Biochemist: The target is an NAD(P)H-dependent oxidoreductase from Actinomycetes: MAHISTAHLTEHTEEQAAAAALRGELIDEFVNASAYLYTVPMYNLTMPSVFKAWLDQIVVVGRTVRPAPAAGRPAVLISARGGSYGPEAPYHGFDYVVPTLEAILGRAELLSLDVATVVPELTLAPHTASMAPLLPKHAASMAEAHDRARYLATALTKVAA

The starting minibinder is: SDAAKEAFRKLMAEIQLLAPGGQPVDVEGLEDLEEEERREELAKRLRKLYKKMGMEELVPDEQIEVLIDLFVEIFEQLAKNN

Computed backbone of the complex, before any changes:
């Protein structure tokens, strides 16, 4: 006779209920917001695993995609990187943070947010002797990022009106 | 003014603020500070949050500081717009 302890089954069921409740809270926090501001550094060409784990909790068919209750809400994504990934850079095409998050956050069939990005590059240059020739490009990237951040703050302000 | 502080609180309640691990950023009480103090306090809270998540062992400090500076820039622009 297979006898399964009710204490063990009760404990397992309580863990499942707690996990579902936490996921529900994360989904509610996302759906109840009117705008979004995220910081996501590049780590090994892509987003940190902990950010992806959060994202996987909130991308849910029937709750946040198909339908997408947050559709059209403004989102600002800030993603810093030590190197450079623009069209003139040797690693162009190897940024897997911004294109990935633009797709998940922004595509109509997914979360459908109105995504804008701020992408400061060459953050290693001031402390890396071999990157000294890139210091002017680093300075330009920081200035452009700050100008863009100030501009995009107005998109986040619109939710109060 | 008290009206401006209340408008700012309502705006901040409408915006989801996340650090890289999906952790909420605590902005409680910042509306009561002057700009210089507010910048410093927010940066301090963000550094503590990133440290708690172990980001300083994974991501170079200069990259983290750039993220913090830009977050603070947006936050301060929101404060000025109210």
């Amino acid at each position: 006779m297979a006898h399964i302890s009710t204490a063990h089954l009760t404990e397992h069921t309580e863990e499942q209920a707690a996990a579902a409740a936490l996921r529900g809270e994360l989904i509610d926090e996302f759906v109840n917001a009117s705008a979004y501001l995220y910081t996501v550094p590049m780590y090994n060409l892509t987003m940190p695993s902990v950010f992806k784990a959060w994202l996987d909790q909130i991308v849910v068919v029937g709750r946040t995609v198909r339908p997408a209750p947050a559709a059209g809400r403004p989102a600002v994504l800030i993603s810093a990187r030590g190197g450079s990934y623009g069209p003139e850079a040797p690693y162009h095409g190897f940024d897997y943070v911004v294109p990935t998050l633009e797709a998940i956050l922004g595509r109509a069939e997914l979360l459908s947010l109105d995504v804008a990005t701020v992408v400061p590059e060459l953050t290693l240059a001031p402390h890396t002797a071999s990157m000294a020739p890139l210091l002017p490009k680093h300075a330009a990237s920081m200035a452009e990022a700050h100008d863009r951040a100030r501009y995009l703050a107005t998109a986040l302000t619109k939710v109060a009106a | 003014s008290d009206a401006a502080k209340e408008a700012f609180r309502k705006l901040m309640a409408e915006i989801q603020l996340l650090a890289p691990g999906g952790q909420p950023v605590d902005v409680e009480g910042l509306e009561d500070l002057e700009e210089e103090e507010r910048r410093e306090e927010l940066a301090k809270r963000l550094r503590k949050l990133y440290k708690k998540m172990g980001m300083e062992e994974l991501v170079p400090d200069e990259q983290i500081e750039v993220l913090i500076d830009l977050f603070v820039e947006i936050f301060e622009q929101l404060a000025k717009n109210n």

Structural biologist: Every structure and binding change here comes from computer prediction, with nothing measured in the lab.

Biochemist: What does E14Q+L58I do to the binder? E14, ending helix 1, hydrogen-bonds to target S34 and pairs its backbone with S34 and A35. Loop residue L58 touches target Y43.

Structural biologist: Computed binding holds roughly steady, so the starting design remains the incumbent. Q14 loses the side-chain bond but keeps the backbone pairing, and I58 still reaches target Y43. That side-chain bond looks dispensable.

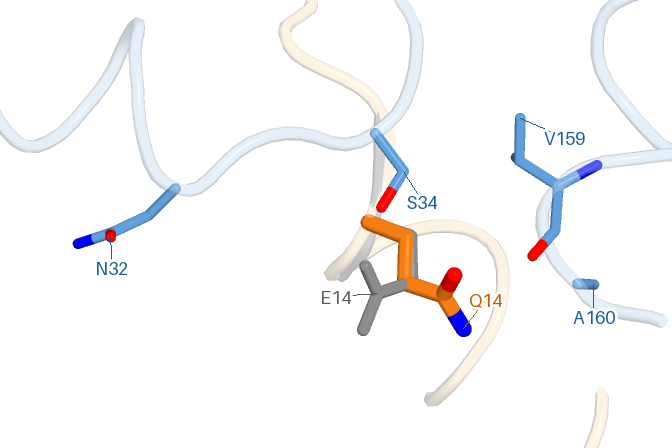
E14Q near target S34, V159 and A160, with the old side chain gray, the new one orange and target residues blue. These views use one predicted model apiece and draw its polar contacts as dashes; the description keeps to bonds found in a majority of the models.

Biochemist: And A19H+L58A? A19, on the binder's strand, only grazes target T39 and F51, while L58 rests on target Y43.

Structural biologist: Predicted binding is weaker. H19 merely brushes target F51, A58 still touches target Y43, and binder E73 loses its hydrogen bond to target H146. The small changes at the swapped sites don't explain the decline.

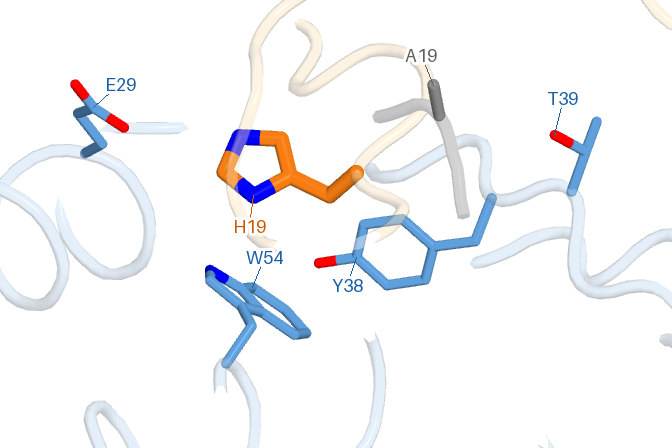
A19H with target E29, Y38, T39 and W54.

Biochemist: Consider E14Y+I15W+A19T+F71M. Beside E14 and its bonds to target S34, strand residue I15 contacts target A35 and Y36. A19 is marginal, and F71 in helix 3 covers target L37 and T39.

Structural biologist: Computed binding goes down sharply. Y14 keeps the backbone pairing, W15 extends to target L37 and L156, and T19 and M71 keep their predecessors' partners. But binder L11, Q16 and I74 each lose contact with a neighbor. Added bulk may unsettle the strand's fit, though no swap can be singled out.

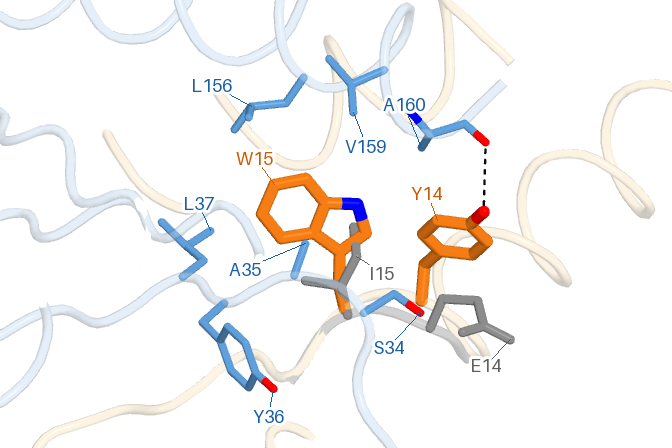
I15W and E14Y amid target S34, A35, Y36, L37 and L156.

Biochemist: What about E73D+L78F in helix 3? E73 hydrogen-bonds to target H146 and forms a salt bridge with target R150. L78 lies against target A153, L156 and T157.

Structural biologist: The pair is predicted to impair binding. D73 preserves both polar links, whereas F78 loses target A153, and contacts slip at binder L11, I15 and Q16. The ring may fit this patch less well than leucine.

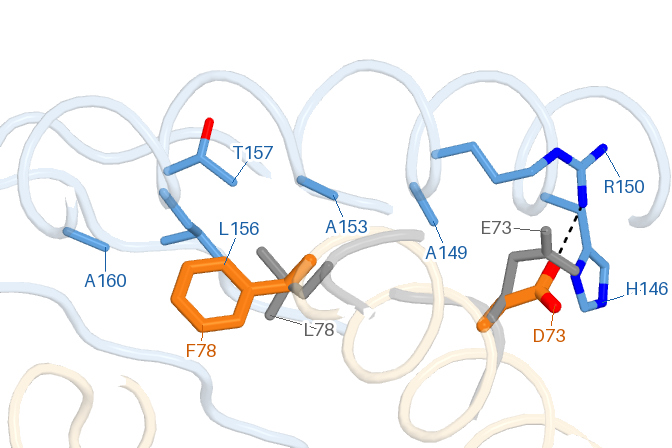
L78F and E73D beside target H146, R150, A153, L156 and T157.

Biochemist: How does L11E+L58K+L67F+Q77M fare? L11 in helix 1 touches target T157 and A160, and L58 target Y43. In helix 3, L67 nestles among target P41, I78, S79 and A80, and Q77 meets target R150 and A153.

Structural biologist: Predicted binding is essentially unchanged. E11 lets go of the target, K58 stays on target Y43, and M77 keeps only target A153. F67 spreads to target T39 and V40. Gains may offset losses, or these contacts may matter little.

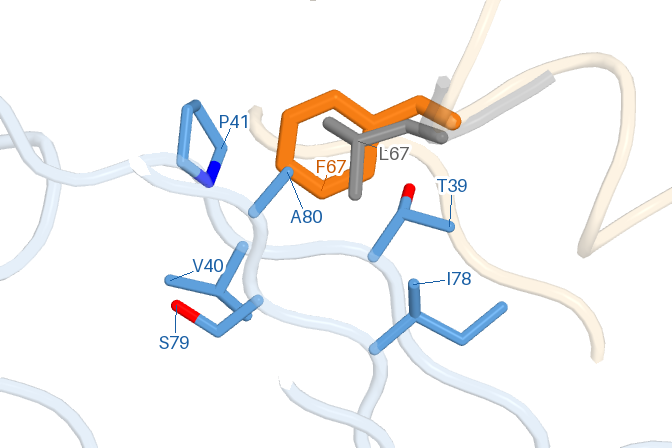
L67F with target T39, V40, P41, I78, S79 and A80.

Biochemist: Take P60E+L67R. P60, in the loop before helix 3, leans on target L124, and L67 fills the site between target P41 and I78.

Structural biologist: Predicted binding is much weaker. E60 has no lasting partner, R67 loses target I78 and S79, and binder Q63 gives up its bond to the backbone of target M42. A long, positive side chain may suit this enclosed site poorly, and losing proline may loosen the loop.

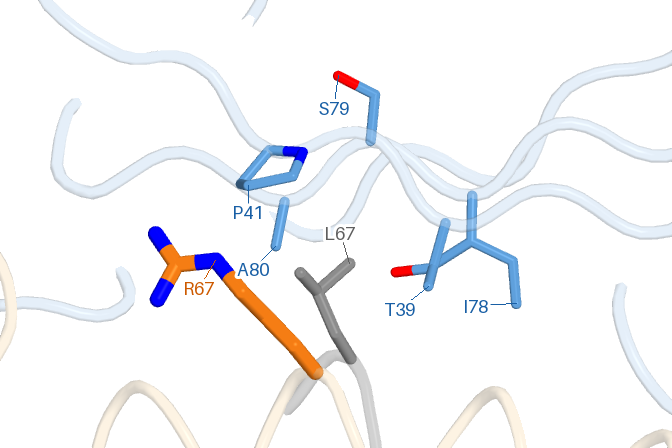
L67R near target T39, P41, I78, S79 and A80.

Biochemist: What happens with L11Y+Y50D+Q63T+L67F? L11 meets target T157, and L67 the site by target P41. Y50 in helix 2 hydrogen-bonds to target T39, and Q63 in helix 3 to the backbone of target M42 and A80.

Structural biologist: This mutant is predicted to diminish binding greatly. Y11 keeps its contacts and F67 spreads as before. D50 no longer engages the target, and T63 trades its backbone bonds for one to target T123. Since F67 was tolerated earlier, those lost hydrogen bonds are the likelier cause.

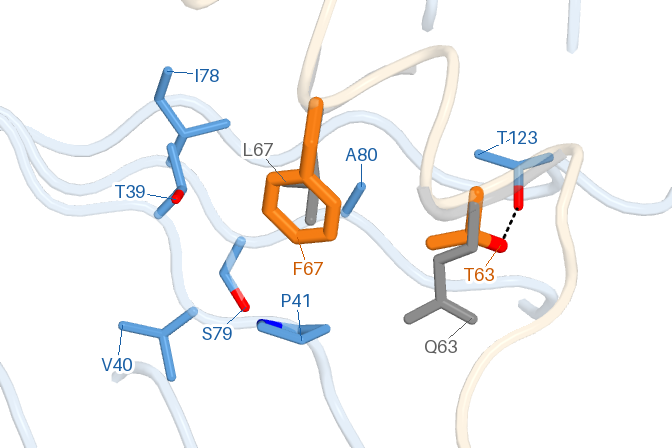
L67F and Q63T with target T39, P41, I78, A80 and T123.

Biochemist: And E14G+I74F? E14 bonds to target S34, while I74 in helix 3 sits among target L37, I78, A149 and A153.

Structural biologist: Computed binding hardly moves. Even glycine maintains the backbone pairing at 14. F74 leaves target I78 and reaches target V76, L152 and L156, but binder L11, I15 and Q16 shed contacts. The pocket seems to accept a ring, perhaps at its neighbors' expense.

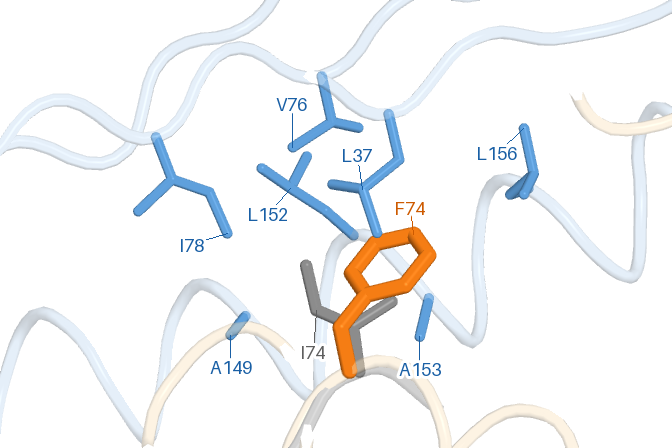
I74F among target L37, V76, I78, A149, L152, A153 and L156.

Biochemist: Suppose helix 3 carries L67S+I74W+L78N+N81T. L67, I74 and L78 make nonpolar contacts with target P41, L37 and L156, respectively, and N81 skims target T154 and T157.

Structural biologist: Computed binding goes down. W74 reaches the same residues as F74 and T81 settles against target T154, but S67 and N78 hardly make contact. Small polar side chains probably leave those surfaces poorly covered.

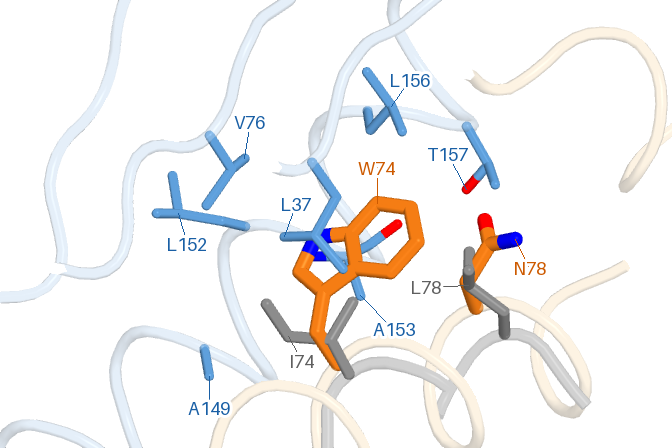
I74W and L78N with target L37, V76, L152, A153, L156 and T157.

Biochemist: What of L67E+N82Q? L67 contacts target P41, I78, S79 and A80, and the binder's terminal N82 has no regular partner.

Structural biologist: Predicted binding is stronger, and this mutant becomes the incumbent. E67 still lies against target P41, I78 and A80 and adds a hydrogen bond to A80's backbone, while Q82 just grazes target T157. Glutamate plausibly covers the site with its carbon stem while its tip accepts the bond, though neither swap is tested alone.

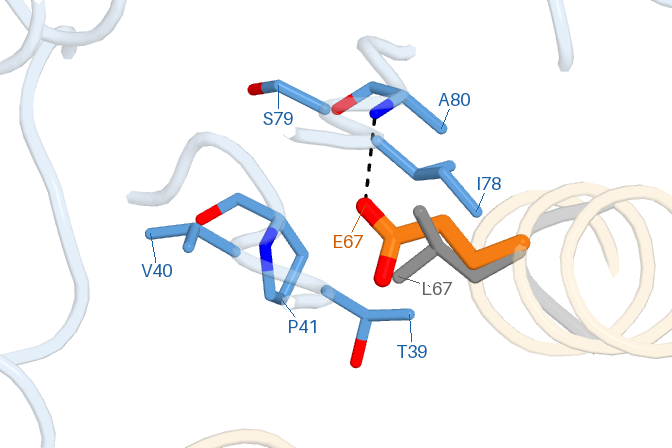
L67E with target T39, V40, P41, I78, S79 and A80.

Biochemist: On that background, what does L58D+V59A do? Both loop residues touch target Y43, and V59 also meets target P41.

Structural biologist: Computed binding stays about level, so the incumbent stands. Both new residues disengage, and binder P60 leaves target L124. These loop contacts apparently contribute little.

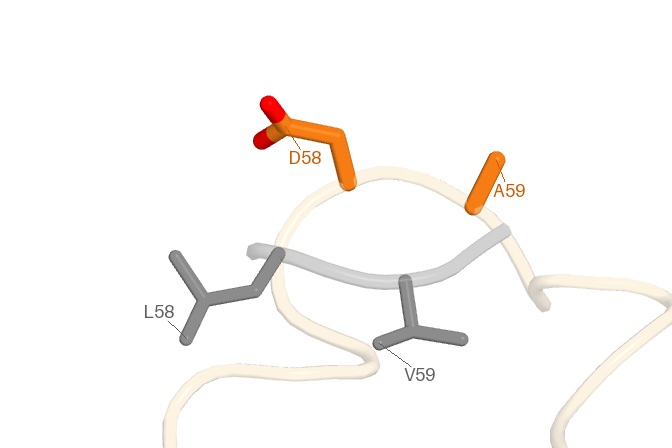
V59A and L58D, with the old binder laid onto the new pose and no target residue close enough to draw.

Biochemist: How about I15L+E62M? I15 rests on target A35 and Y36, and E62, early in helix 3, touches target H127 in the incumbent.

Structural biologist: These swaps are predicted to impair binding. L15 loses target Y36, M62 shifts to target T123, and binder E73 drops its bond to target H146. Isoleucine's branching near the backbone favors strands, which may matter here, but the effects aren't separated.

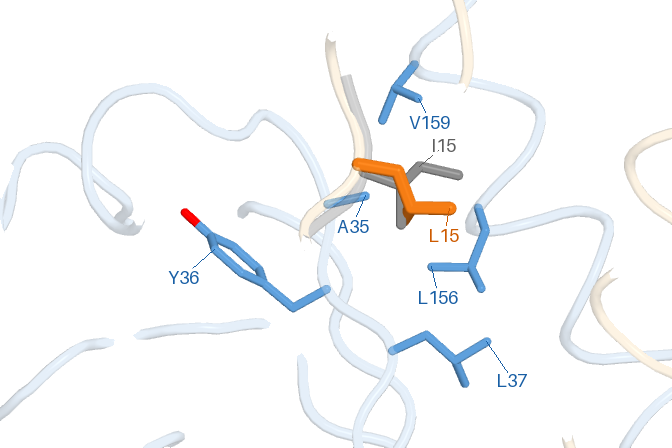
I15L near target A35, Y36, L37, L156 and V159.

Biochemist: And E14H+V66L? E14 bonds to target S34, and V66 in helix 3 fits against target P120, T123 and M142.

Structural biologist: Predicted binding comes out weaker. H14 keeps the backbone pairing, L66 loses target T123, and the bond from binder E73 to target H146 disappears again. Position 14 has tolerated other swaps, so the larger leucine may be nudging helix 3.

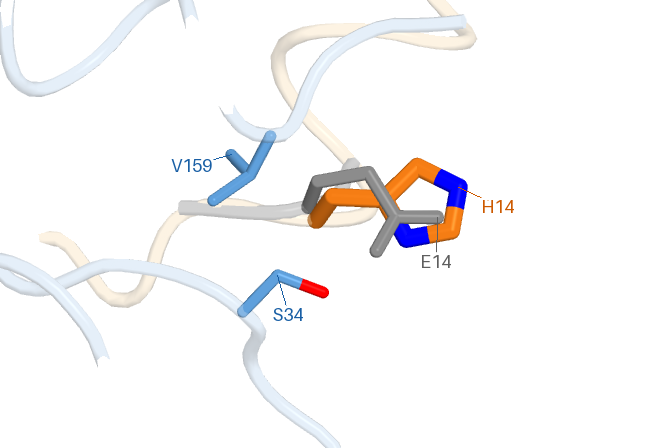
E14H beside target S34 and V159.

Biochemist: Consider E14Q+Q16F+L70S+N81H. Near E14's pairing with target S34, strand residue Q16 pairs with target A35 and L37 and hydrogen-bonds to target Y38. In helix 3, L70 contacts target I78, V118, P120, A145 and H146, and N81 now bonds to target T157.

Structural biologist: Down goes computed binding. Backbone pairing survives at 14 and 16, and F16 gains target E29, A33 and W54 but loses Y38. S70 retains only target I78, and H81 loses its bond. Emptying leucine's largely nonpolar pocket is a likely cost, alongside the missing hydrogen bonds.

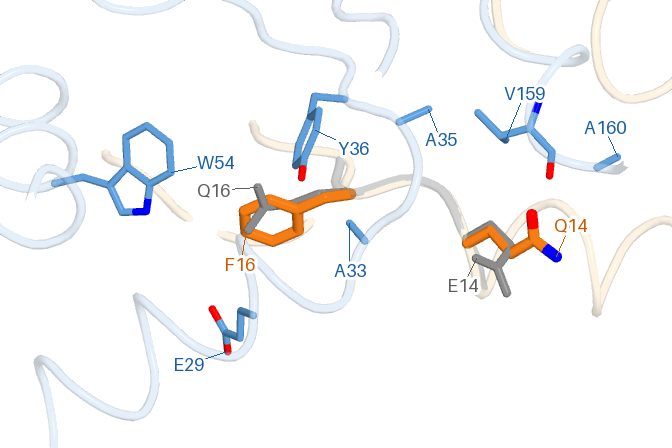
Q16F and E14Q with target E29, A33, A35, Y36 and W54.

Biochemist: What does L11Q+E62R give? L11 touches target T157, and E62 target H127.

Structural biologist: No real change in predicted binding. Q11 only brushes target T157, while R62 touches target T123 and hydrogen-bonds to target H127. Position 62 seems to accept either charge, and the new bond brings no evident net gain.

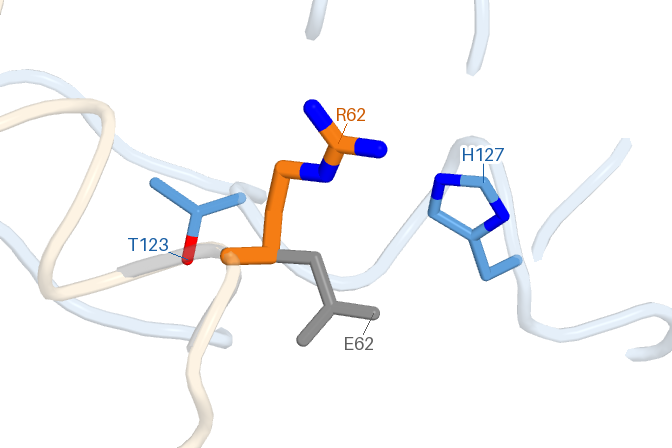
E62R with target T123 and H127.

Biochemist: Take E14K+L17F+E73D+I74V. E14 bonds to target S34, and strand residue L17 lies on target L37. E73 engages target H146 and R150, and I74 fills the pocket by target L37 and I78.

Structural biologist: The combination is predicted to boost binding and becomes the incumbent. K14 keeps the pairing, touches target V159 and hydrogen-bonds to the backbone of target A160. F17 stays on target L37, D73 keeps both polar links and nestles against target H146, and V74 gives up target I78. Lysine's reach may help, or shorter side chains may seat helix 3 better. D73 also appeared in a mutant predicted to be weaker, so credit remains uncertain.

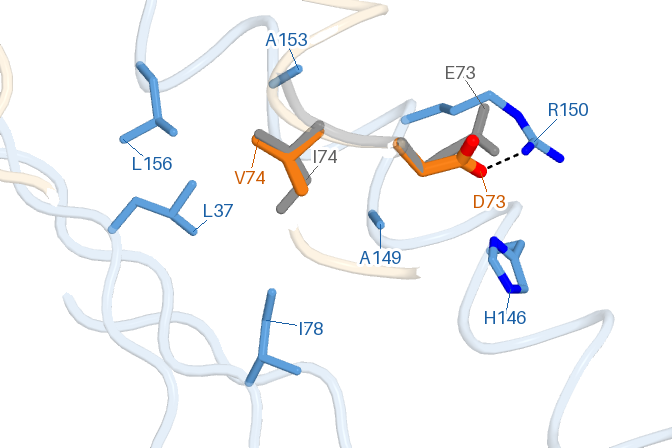
I74V and E73D with target L37, I78, H146, A149, R150 and A153.

Biochemist: And L58F+E67K? L58 touches target Y43, while E67 contacts target P41 and I78 and bonds to the backbone of target A80.

Structural biologist: This is predicted to diminish binding. F58 stays on target Y43, but K67 loses target I78 and the backbone bond, and binder Y50 loses its bond to target T39. Lysine cannot accept a hydrogen bond as glutamate does, and with position 58 so tolerant, it is the likelier cause.

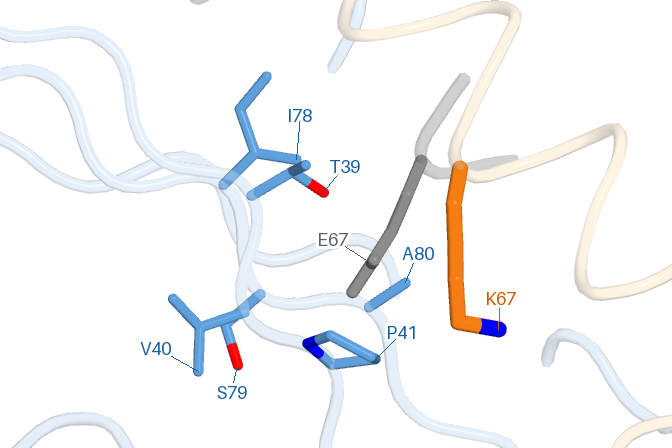
E67K near target T39, V40, P41, I78, S79 and A80.

Biochemist: Which design is best overall?

Structural biologist: The incumbent, carrying E14K+L17F+L67E+E73D+I74V+N82Q. Its predicted binding is far stronger than the start's, with a confidently modelled interface: SDAAKEAFRKLMAKIQFLAPGGQPVDVEGLEDLEEEERREELAKRLRKLYKKMGMEELVPDEQIEVEIDLFVDVFEQLAKNQ

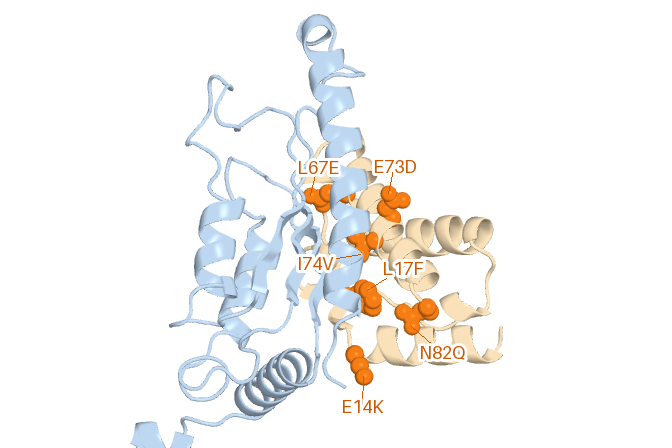
The whole final complex, with the target pale blue, the binder pale orange and side chains that differ from the start as orange spheres.

Biochemist: So what does this target want from a binder?

Structural biologist: The predictions favor backbone pairing of binder residues 14 to 18 with target S34 to T39, keeping I15 and Q16, with lysine at 14 reaching target A160. Alongside, helix 3 supplies nonpolar V66, L70, F71, V74 and L78. Polar anchors complete the fit: Y50 to target T39, Q63 and E67 to the backbone around target M42 and A80, and an acid at 73 to target H146 and R150. Positions 11, 58 and 59 appear forgiving.

Mostly from combined swaps, the predictions argue against positive charge at 67, small polar residues at 67, 70 or 78, shortening Y50 or Q63, and extra bulk at 15, 66 or 78. A larger side chain that merely touches more of the target brings no dependable gain in predicted binding.